Q: How does a small protein grip a surface crowded with arginines, whose long, charged side chains are well solvated by water, with only a few nonpolar residues among them? The target is an OmpR/PhoB-type domain-containing protein from Phytohabitans, possibly just one domain of it.

Target: MLRWLDREVELTRLEHDFLHRLLDAPGQVLTYERLHLEVWGNQHLGRGSDIHSVVRRVRRKLAEVQAAATIHAVRGVGFRLTAA

Starting minibinder: SEEEIRELERRISEINEKLMVLDRAIFALEAAEEPPSPPTRAVIRSLEAAADELDKLKERLERALREAQ

Predicted structure:
Amino acid sequence: MLRWLDREVELTRLEHDFLHRLLDAPGQVLTYERLHLEVWGNQHLGRGSDIHSVVRRVRRKLAEVQAAATIHAVRGVGFRLTAA
Amino acid sequence: SEEEIRELERRISEINEKLMVLDRAIFALEAAEEPPSPPTRAVIRSLEAAADELDKLKERLERALREAQ
């Protein structure tokens, strides 16, 4: 469950794990390799969607609850999250 | 029926394949320019809208699959 103010949206387990890895490292760029190892390699191996699909869905769900958080793609490297 | 379940599973699998292609294309376009030009951003938004619609269809099919089981 992703909640902001009085809005809610459900996250899949993979989406939840992905978002929380970024939230645990605020402002840090997490590499594709690290995200695959820590998120997909930890019980999601071969399951769910490609990392780019996960990022798009999480971005959409953050917007649905009007969260003040942005996931930035860092070309060739990975992703980072900034929160207000 | 088992035929309905197999058909739903097949359609969901096809959608997952299309989503992977679309989402990788979206990210390739975002990475091609920093920031993407206005025409490129329009293409990206179009592809994102298409991917979001496939997500909605997939959710409906997944619900139908749960109900058929």
């Amino acid at each position: 469950m992703l909640r902001w103010l009085d809005r809610e949206v459900e996250l899949t387990r993979l989406e939840h794990d992905f978002l929380h890895r970024l939230l645990d490292a605020p402002g840090q760029v997490l590499t594709y390799e690290r995200l695959h190892l820590e998120v997909w390699g930890n019980q999601h191996l071969g399951r769910g969607s490609d990392i780019h699909s996960v990022v798009r869905r999480v971005r959409r769900k953050l917007a649905e609850v009007q969260a003040a958080a942005t996931i930035h793609a860092v070309r060739g490297v990975g992703f980072r999250l900034t929160a207000a | 029926s088992e035929e309905e379940i197999r058909e739903l599973e097949r359609r969901i699998s096809e959608i997952n394949e299309k989503l992977m292609v679309l989402d990788r294309a979206i990210f390739a376009l975002e990475a091609a320019e920093e920031p993407p030009s206005p025409p490129t951003r329009a293409v990206i938004r179009s592809l994102e809208a298409a991917a979001d619609e496939l997500d909605k269809l997939k959710e409906r099919l997944e619900r139908a699959l749960r109900e058929a089981q």

A: The binder approaches that surface with two helices. Every structure and binding effect here comes from a computational prediction, with nothing measured. Each mutant is built on and compared with the reference, the best design so far.

Q: What do the binder changes E30D, E34D and A51L do?

A: E30 on helix 1 forms a salt bridge with target R59, loop residue E34 grazes target R75, and A51 on helix 2 rests against target R56. Predicted binding is much weaker, with no reliable pose. Aspartate may be too short, or leucine too bulky.

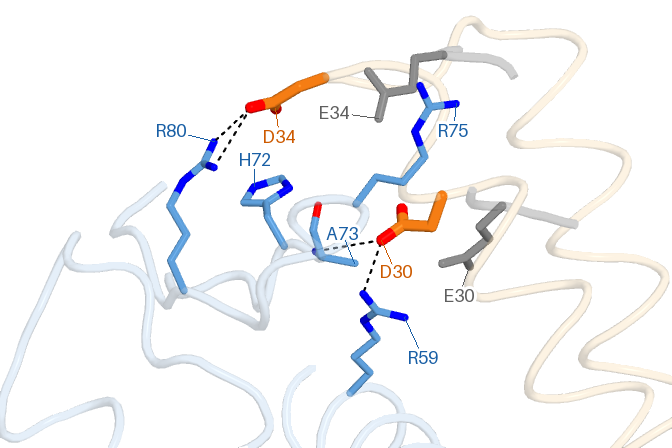
E30D and E34D, with old side chains gray and new ones orange, near target R59 and R75 in blue. In every panel, a dashed line is a polar contact in that particular model; the description keeps to bonds found in a majority of the models.

Q: And A31P with A51V?

A: A31 lies against target R75 and hydrogen-bonds to it through the backbone, while A51 meets target R56. This is a far poorer predicted binder, and its placement is uncertain. Proline could distort helix 1, and branched valine could crowd the arginine.

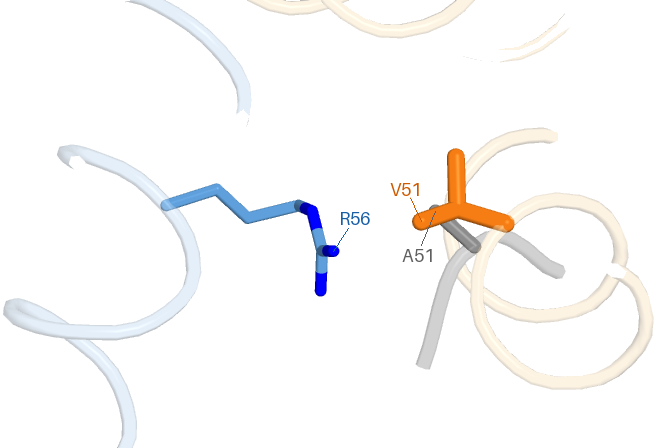
A51V beside target R56.

Q: What about R24F and F27L?

A: On helix 1, R24 pairs with target D50, and F27 sits among target H52, V55, R59, A73 and F79. The modelled interaction gets much weaker, leaving no trustworthy contacts. Losing the salt bridge, the ring's packing, or both may be responsible.

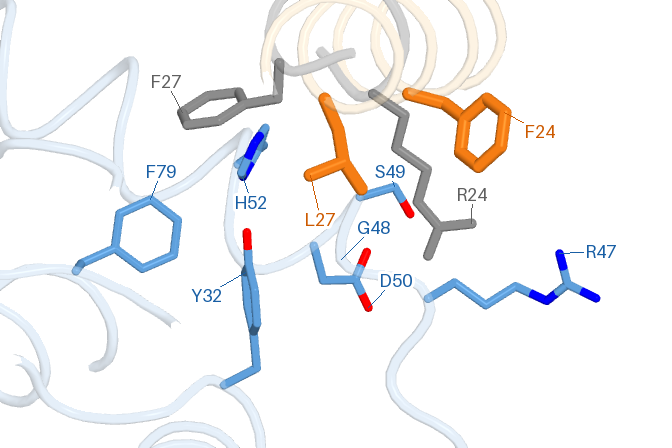
F27L and R24F near target D50, H52 and F79.

Q: How do E30Y, D52Q and D55F fare?

A: All three acids pair with target arginines: E30 with R59, D52 with R56 and R60, and D55 with R56, R57 and R60. Replacing them is predicted to impair binding severely. No dependable pose emerges, plausibly because so much complementary charge disappears.

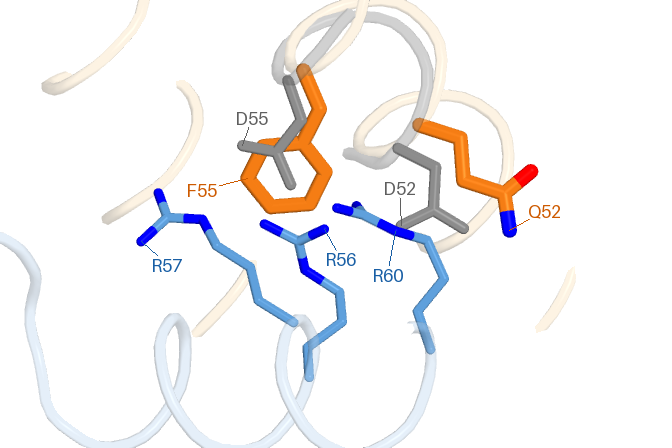
D55F and D52Q overlaid on the reference pose, with target R56, R57 and R60.

Q: What happens with L19I, D52E and A64E?

A: L19 on helix 1 skims target S53, R56 and R57. On helix 2, D52 bridges target R56 and R60, and A64 has no steady partner. Predicted binding is much stronger, and this mutant becomes the reference. I19 still only skims, E52 lies against R60, and E64 makes no lasting contact, so the contacts don't explain the gain.

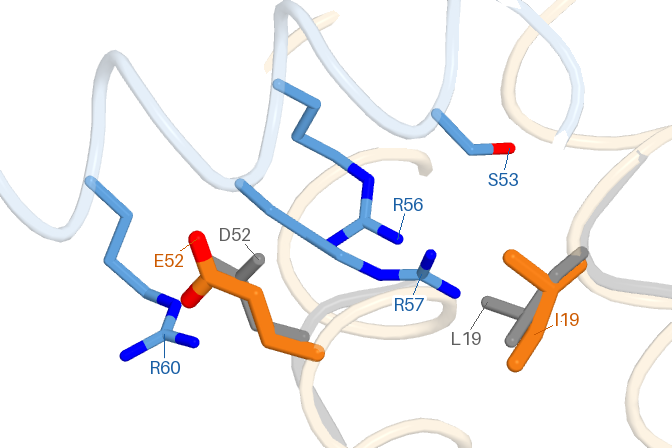
D52E and L19I with target S53, R56, R57 and R60.

Q: From there, what of F27I, A31G and A32S?

A: In this reference F27 touches target H52, A73 and F79, while A31 holds target R75 and A32 brushes it. The mutant is far inferior by the score. I27 loses F79 and G31 scarcely reaches R75, although binder R24 gains contact with H52. Reduced packing or glycine's flexibility could be the cost.

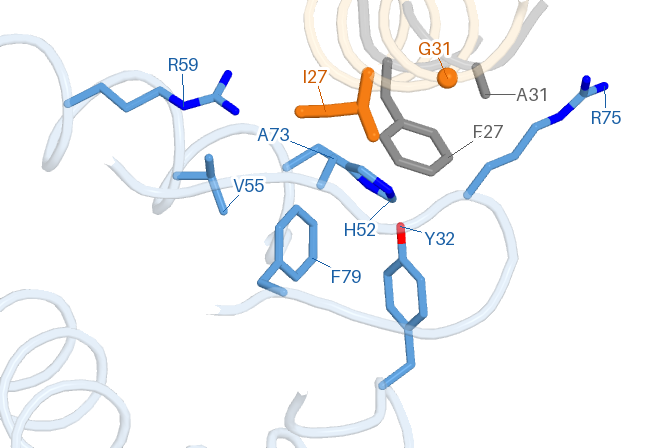
F27I and A31G near target H52, A73, R75 and F79.

Q: And D23Q, A31R and A51G?

A: D23 on helix 1 nestles against target H52, S53 and R56, with a hydrogen bond to S53 and a salt bridge to R56. The alanines touch target R75 and R56. Predicted binding is far weaker, without a credible pose. Removing an acid and adding an arginine probably suits this positive surface badly, and glycine may loosen helix 2.

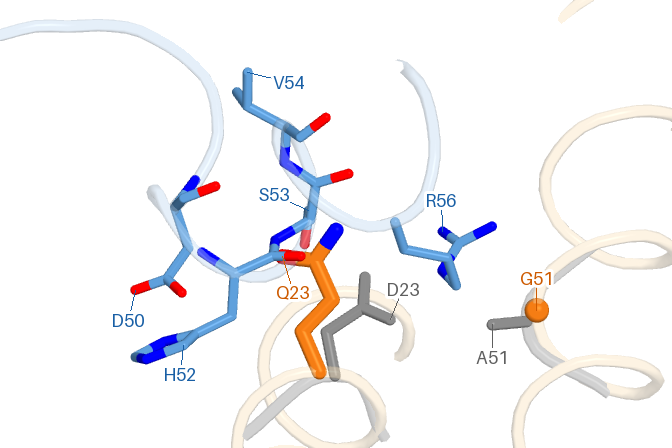
D23Q and A51G overlaid on the reference pose, with target H52, S53 and R56.

Q: What do E30A and A51I give?

A: E30 pairs with target R59, and A51 abuts target R56. The result is a much poorer predicted binder that cannot be placed reliably. Position 51 may have little room, but the lost charge at 30 could equally account for it.

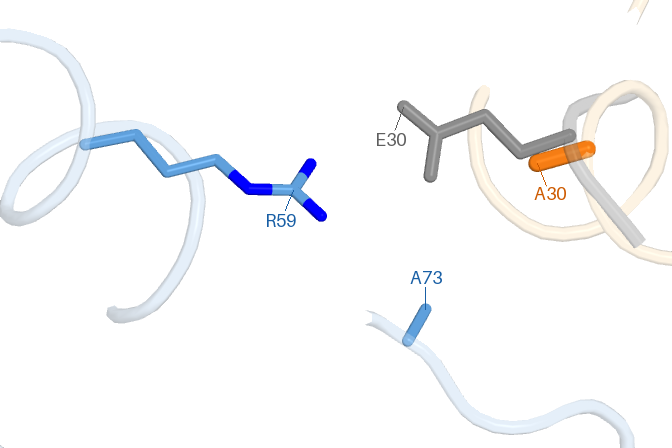
E30A overlaid on the reference pose, with target R59 and A73.

Q: How about K18E and K58R?

A: K18 has no regular target contact, and K58 sits near the like charge of target R57. Predicted binding is about the same, so the reference stays. E18 remains unengaged, and R58 keeps a positive charge in the same place.

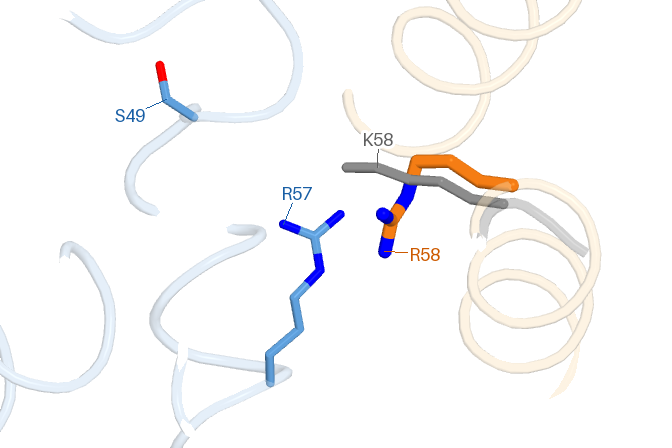
K58R near target S49 and R57.

Q: And F27G with A31S?

A: F27 covers target H52, A73 and F79, and A31 meets target R75. The modelled interaction gets far weaker, with no settled arrangement. Glycine offers no side chain to cover that patch, and both replacements tend to destabilize helices.

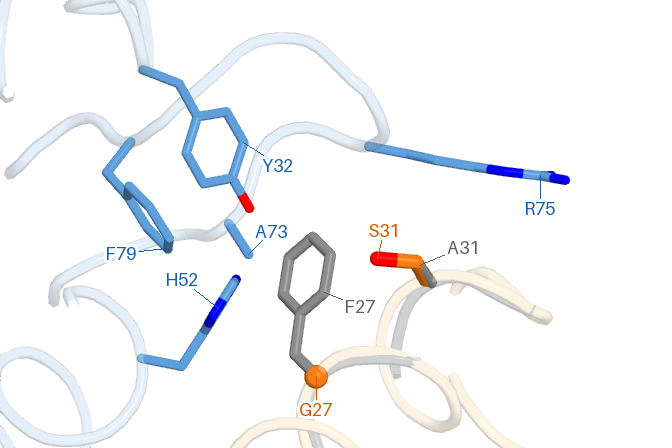
F27G and A31S overlaid on the reference pose, with target H52, A73, R75 and F79.

Q: What if F27I comes with D55Y?

A: F27 occupies that same patch, while D55 bridges target R56 and R57. The pair is predicted to impair binding greatly, and the pose is uncertain. Swapping an acid for a bulky ring beside two arginines is a plausible cause, though neither change is isolated.

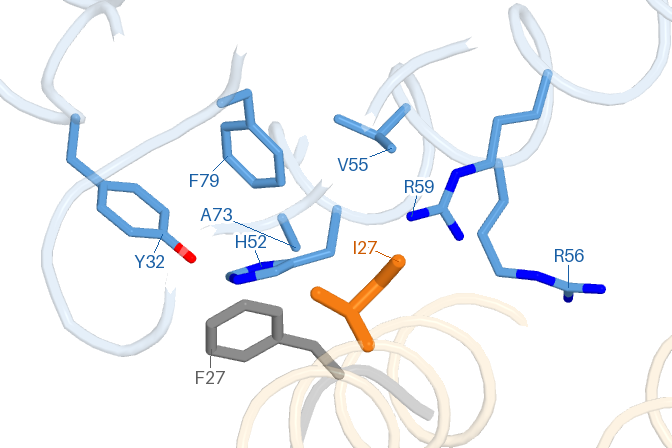
F27I among target H52, A73 and F79.

Q: What about D23Q and E52Q?

A: D23 bonds with target S53 and R56, and E52 leans on target R60. By the score, this mutant is greatly inferior, and it lacks a convincing pose. Glutamine can still hydrogen-bond, which suggests that negative charge, or aspartate's compact fit at 23, matters.

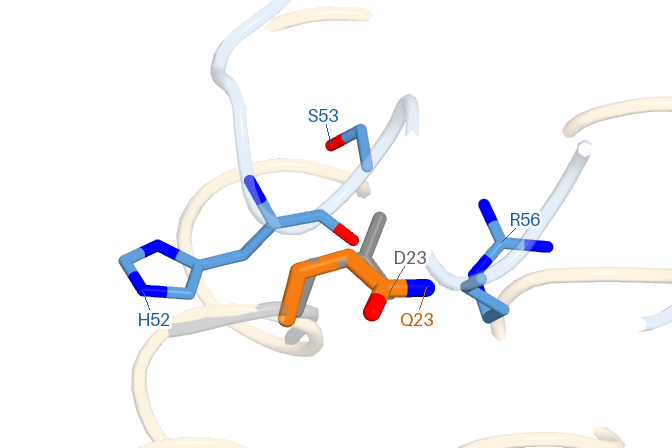
D23Q overlaid on the reference pose, with target H52, S53 and R56.

Q: How do S13D and A31T fare?

A: S13 on helix 1 has no steady partner, and A31 contacts target R75. This is a better predicted binder, and both changes carry forward. T31 loses the backbone hydrogen bond but touches target A73 as well as R75. D13 grazes target R47, while binder N16 and E17 now lie against that loop. Broader packing and added negative charge may each help.

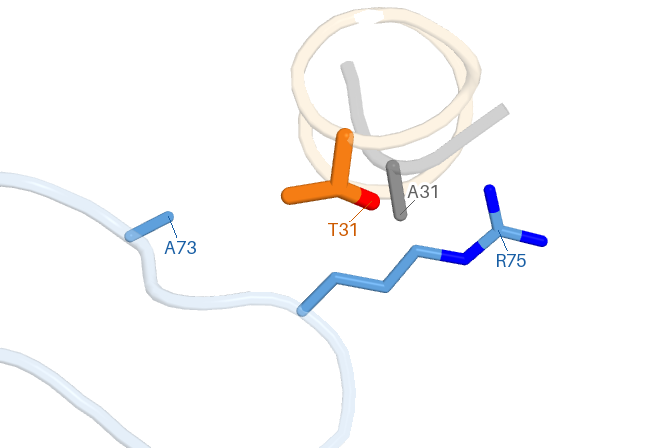
A31T beside target A73 and R75.

Q: And the reversions T31A and E52D?

A: T31 rests on target A73 and R75, and E52 here just brushes target R56 and R60. Predicted binding is weaker. A31 regains its hydrogen bond, D52 its two salt bridges, and F27 some packing, but position 31 loses A73, and binder M20 and R24 lose target R47 and H52, respectively. Those losses may outweigh the restored bonds.

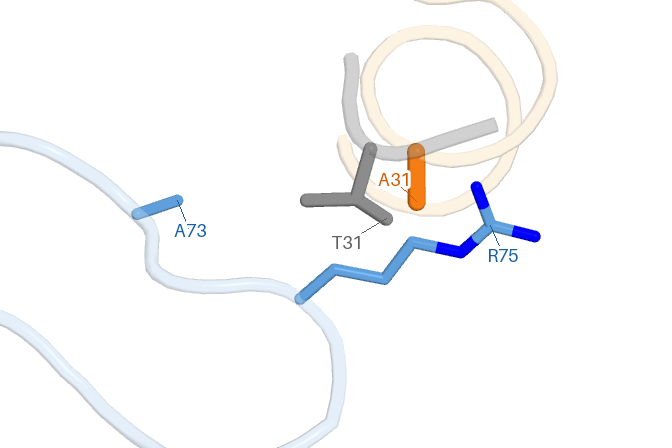
T31A beside target A73 and R75.

Q: What comes of N16Q, E17A and M20V?

A: All three touch target R47, with E17 forming a salt bridge. N16 also meets target G48, and M20 target D50. The modelled interaction gets weaker. Q16 hydrogen-bonds to the G48 backbone and binder D13 pairs with R47, but A17 and V20 leave R47, and binder D55 loses its bridge to target R57. Valine may lack methionine's useful reach.

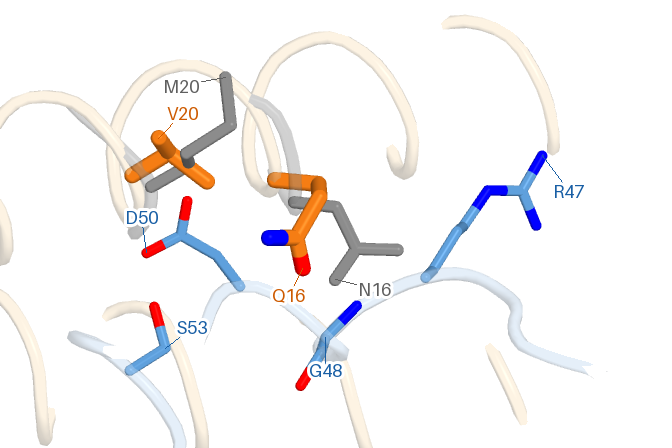
N16Q and M20V near target R47, G48 and D50.

Q: And E17A with E34P?

A: E17 pairs with target R47, while E34 has no lasting contact. Predicted binding is essentially unchanged, and neither change is kept. A17 still touches R47, P34 stays unengaged, and binder D13 takes up the salt bridge, perhaps compensating. This points to position 16 or 20 in the previous loss.

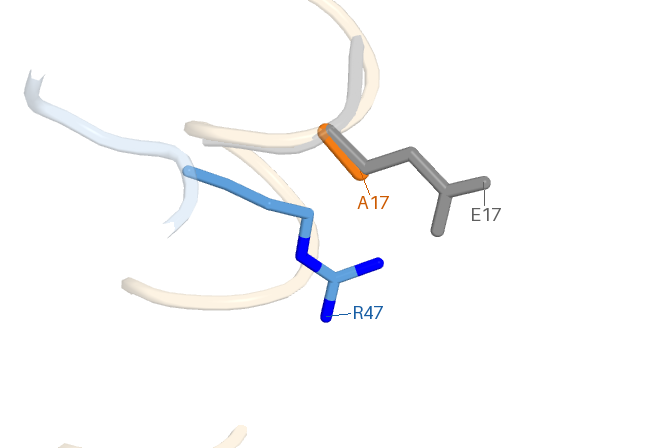
E17A beside target R47.

Q: What do I19V and T31Y do?

A: I19 skims target S53, R56 and R57, and T31 touches target A73 and R75. The mutant is about level by the score, so the reference stands. V19 skims likewise, and Y31 keeps both contacts while hydrogen-bonding to target Y32. F27 gains packing as binder M20 and R24 lose some, so the effects may cancel.

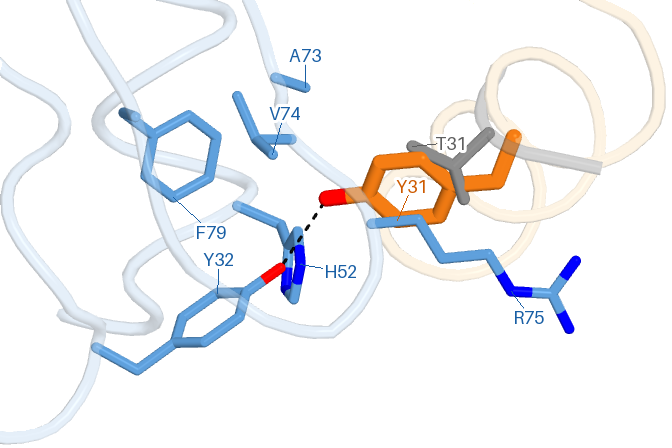
T31Y with target Y32, A73 and R75.

Q: How about F27I with E48T?

A: F27 contacts target H52, A73 and F79, and E48 on helix 2 has no steady partner. The pair is predicted to improve binding and becomes the reference. I27 keeps H52 and A73, T48 settles against target R56, and binder R24 adds packing on target D50. The new contacts may offset losing F79, though neither change is tested alone. Isoleucine at 27, present in two much poorer mutants, is evidently tolerated here.

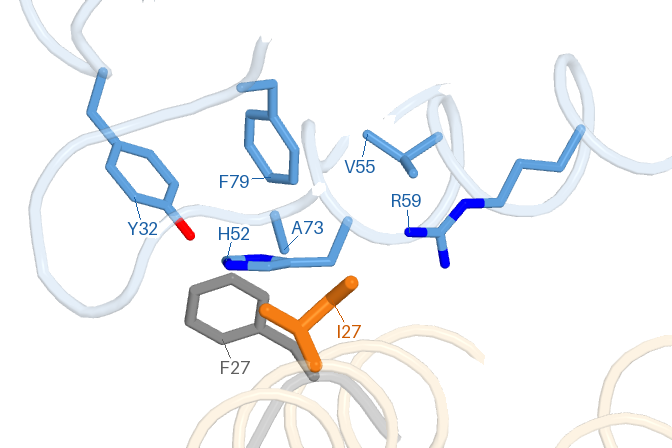
F27I with target H52, A73 and F79.

Q: Which design is best overall?

A: That last mutant, a far better predicted binder than the start, with a confidently modelled interface. It carries S13D, L19I, F27I, A31T, E48T, D52E and A64E.

Its sequence: SEEEIRELERRIDEINEKIMVLDRAIIALETAEEPPSPPTRAVIRSLTAAAEELDKLKERLERELREAQ

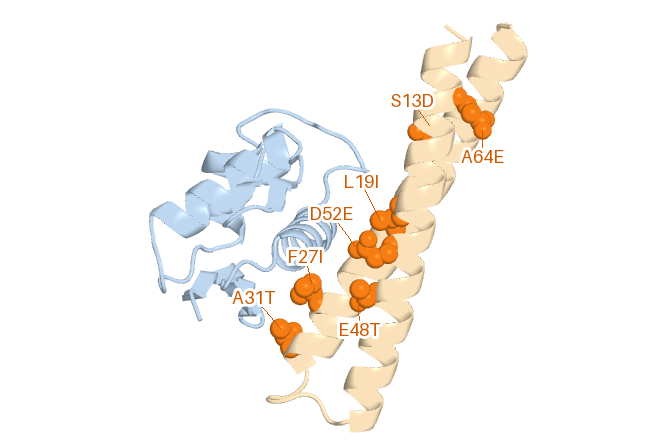
The final complex, with the target pale blue, the binder pale orange and side chains that differ from the start as orange spheres.

Q: So what does this target want from a binder?

A: The predictions favor acids facing its arginines: binder D23 at target R56 and S53, E30 at R59, E52 at R56 and R60, and D55 at R56 and R57. Binder R24 supplies the opposite charge for target D50.

Around those pairs they favor close packing. Phenylalanine or isoleucine at 27 covers target H52 and A73, and threonine at 31 spans target A73 and R75, with tyrosine also tolerated. The small T48 and A51 lie against target R56, and N16 and M20 meet the target's R47 loop, with an acid nearby at 13 or 17.

Because the changes come in groups, the cautions are inferences. The predictions disfavor neutralizing the acids at 23, 30, 52 and 55, enlarging A51, or putting glycine or proline into the contacting faces of the helices.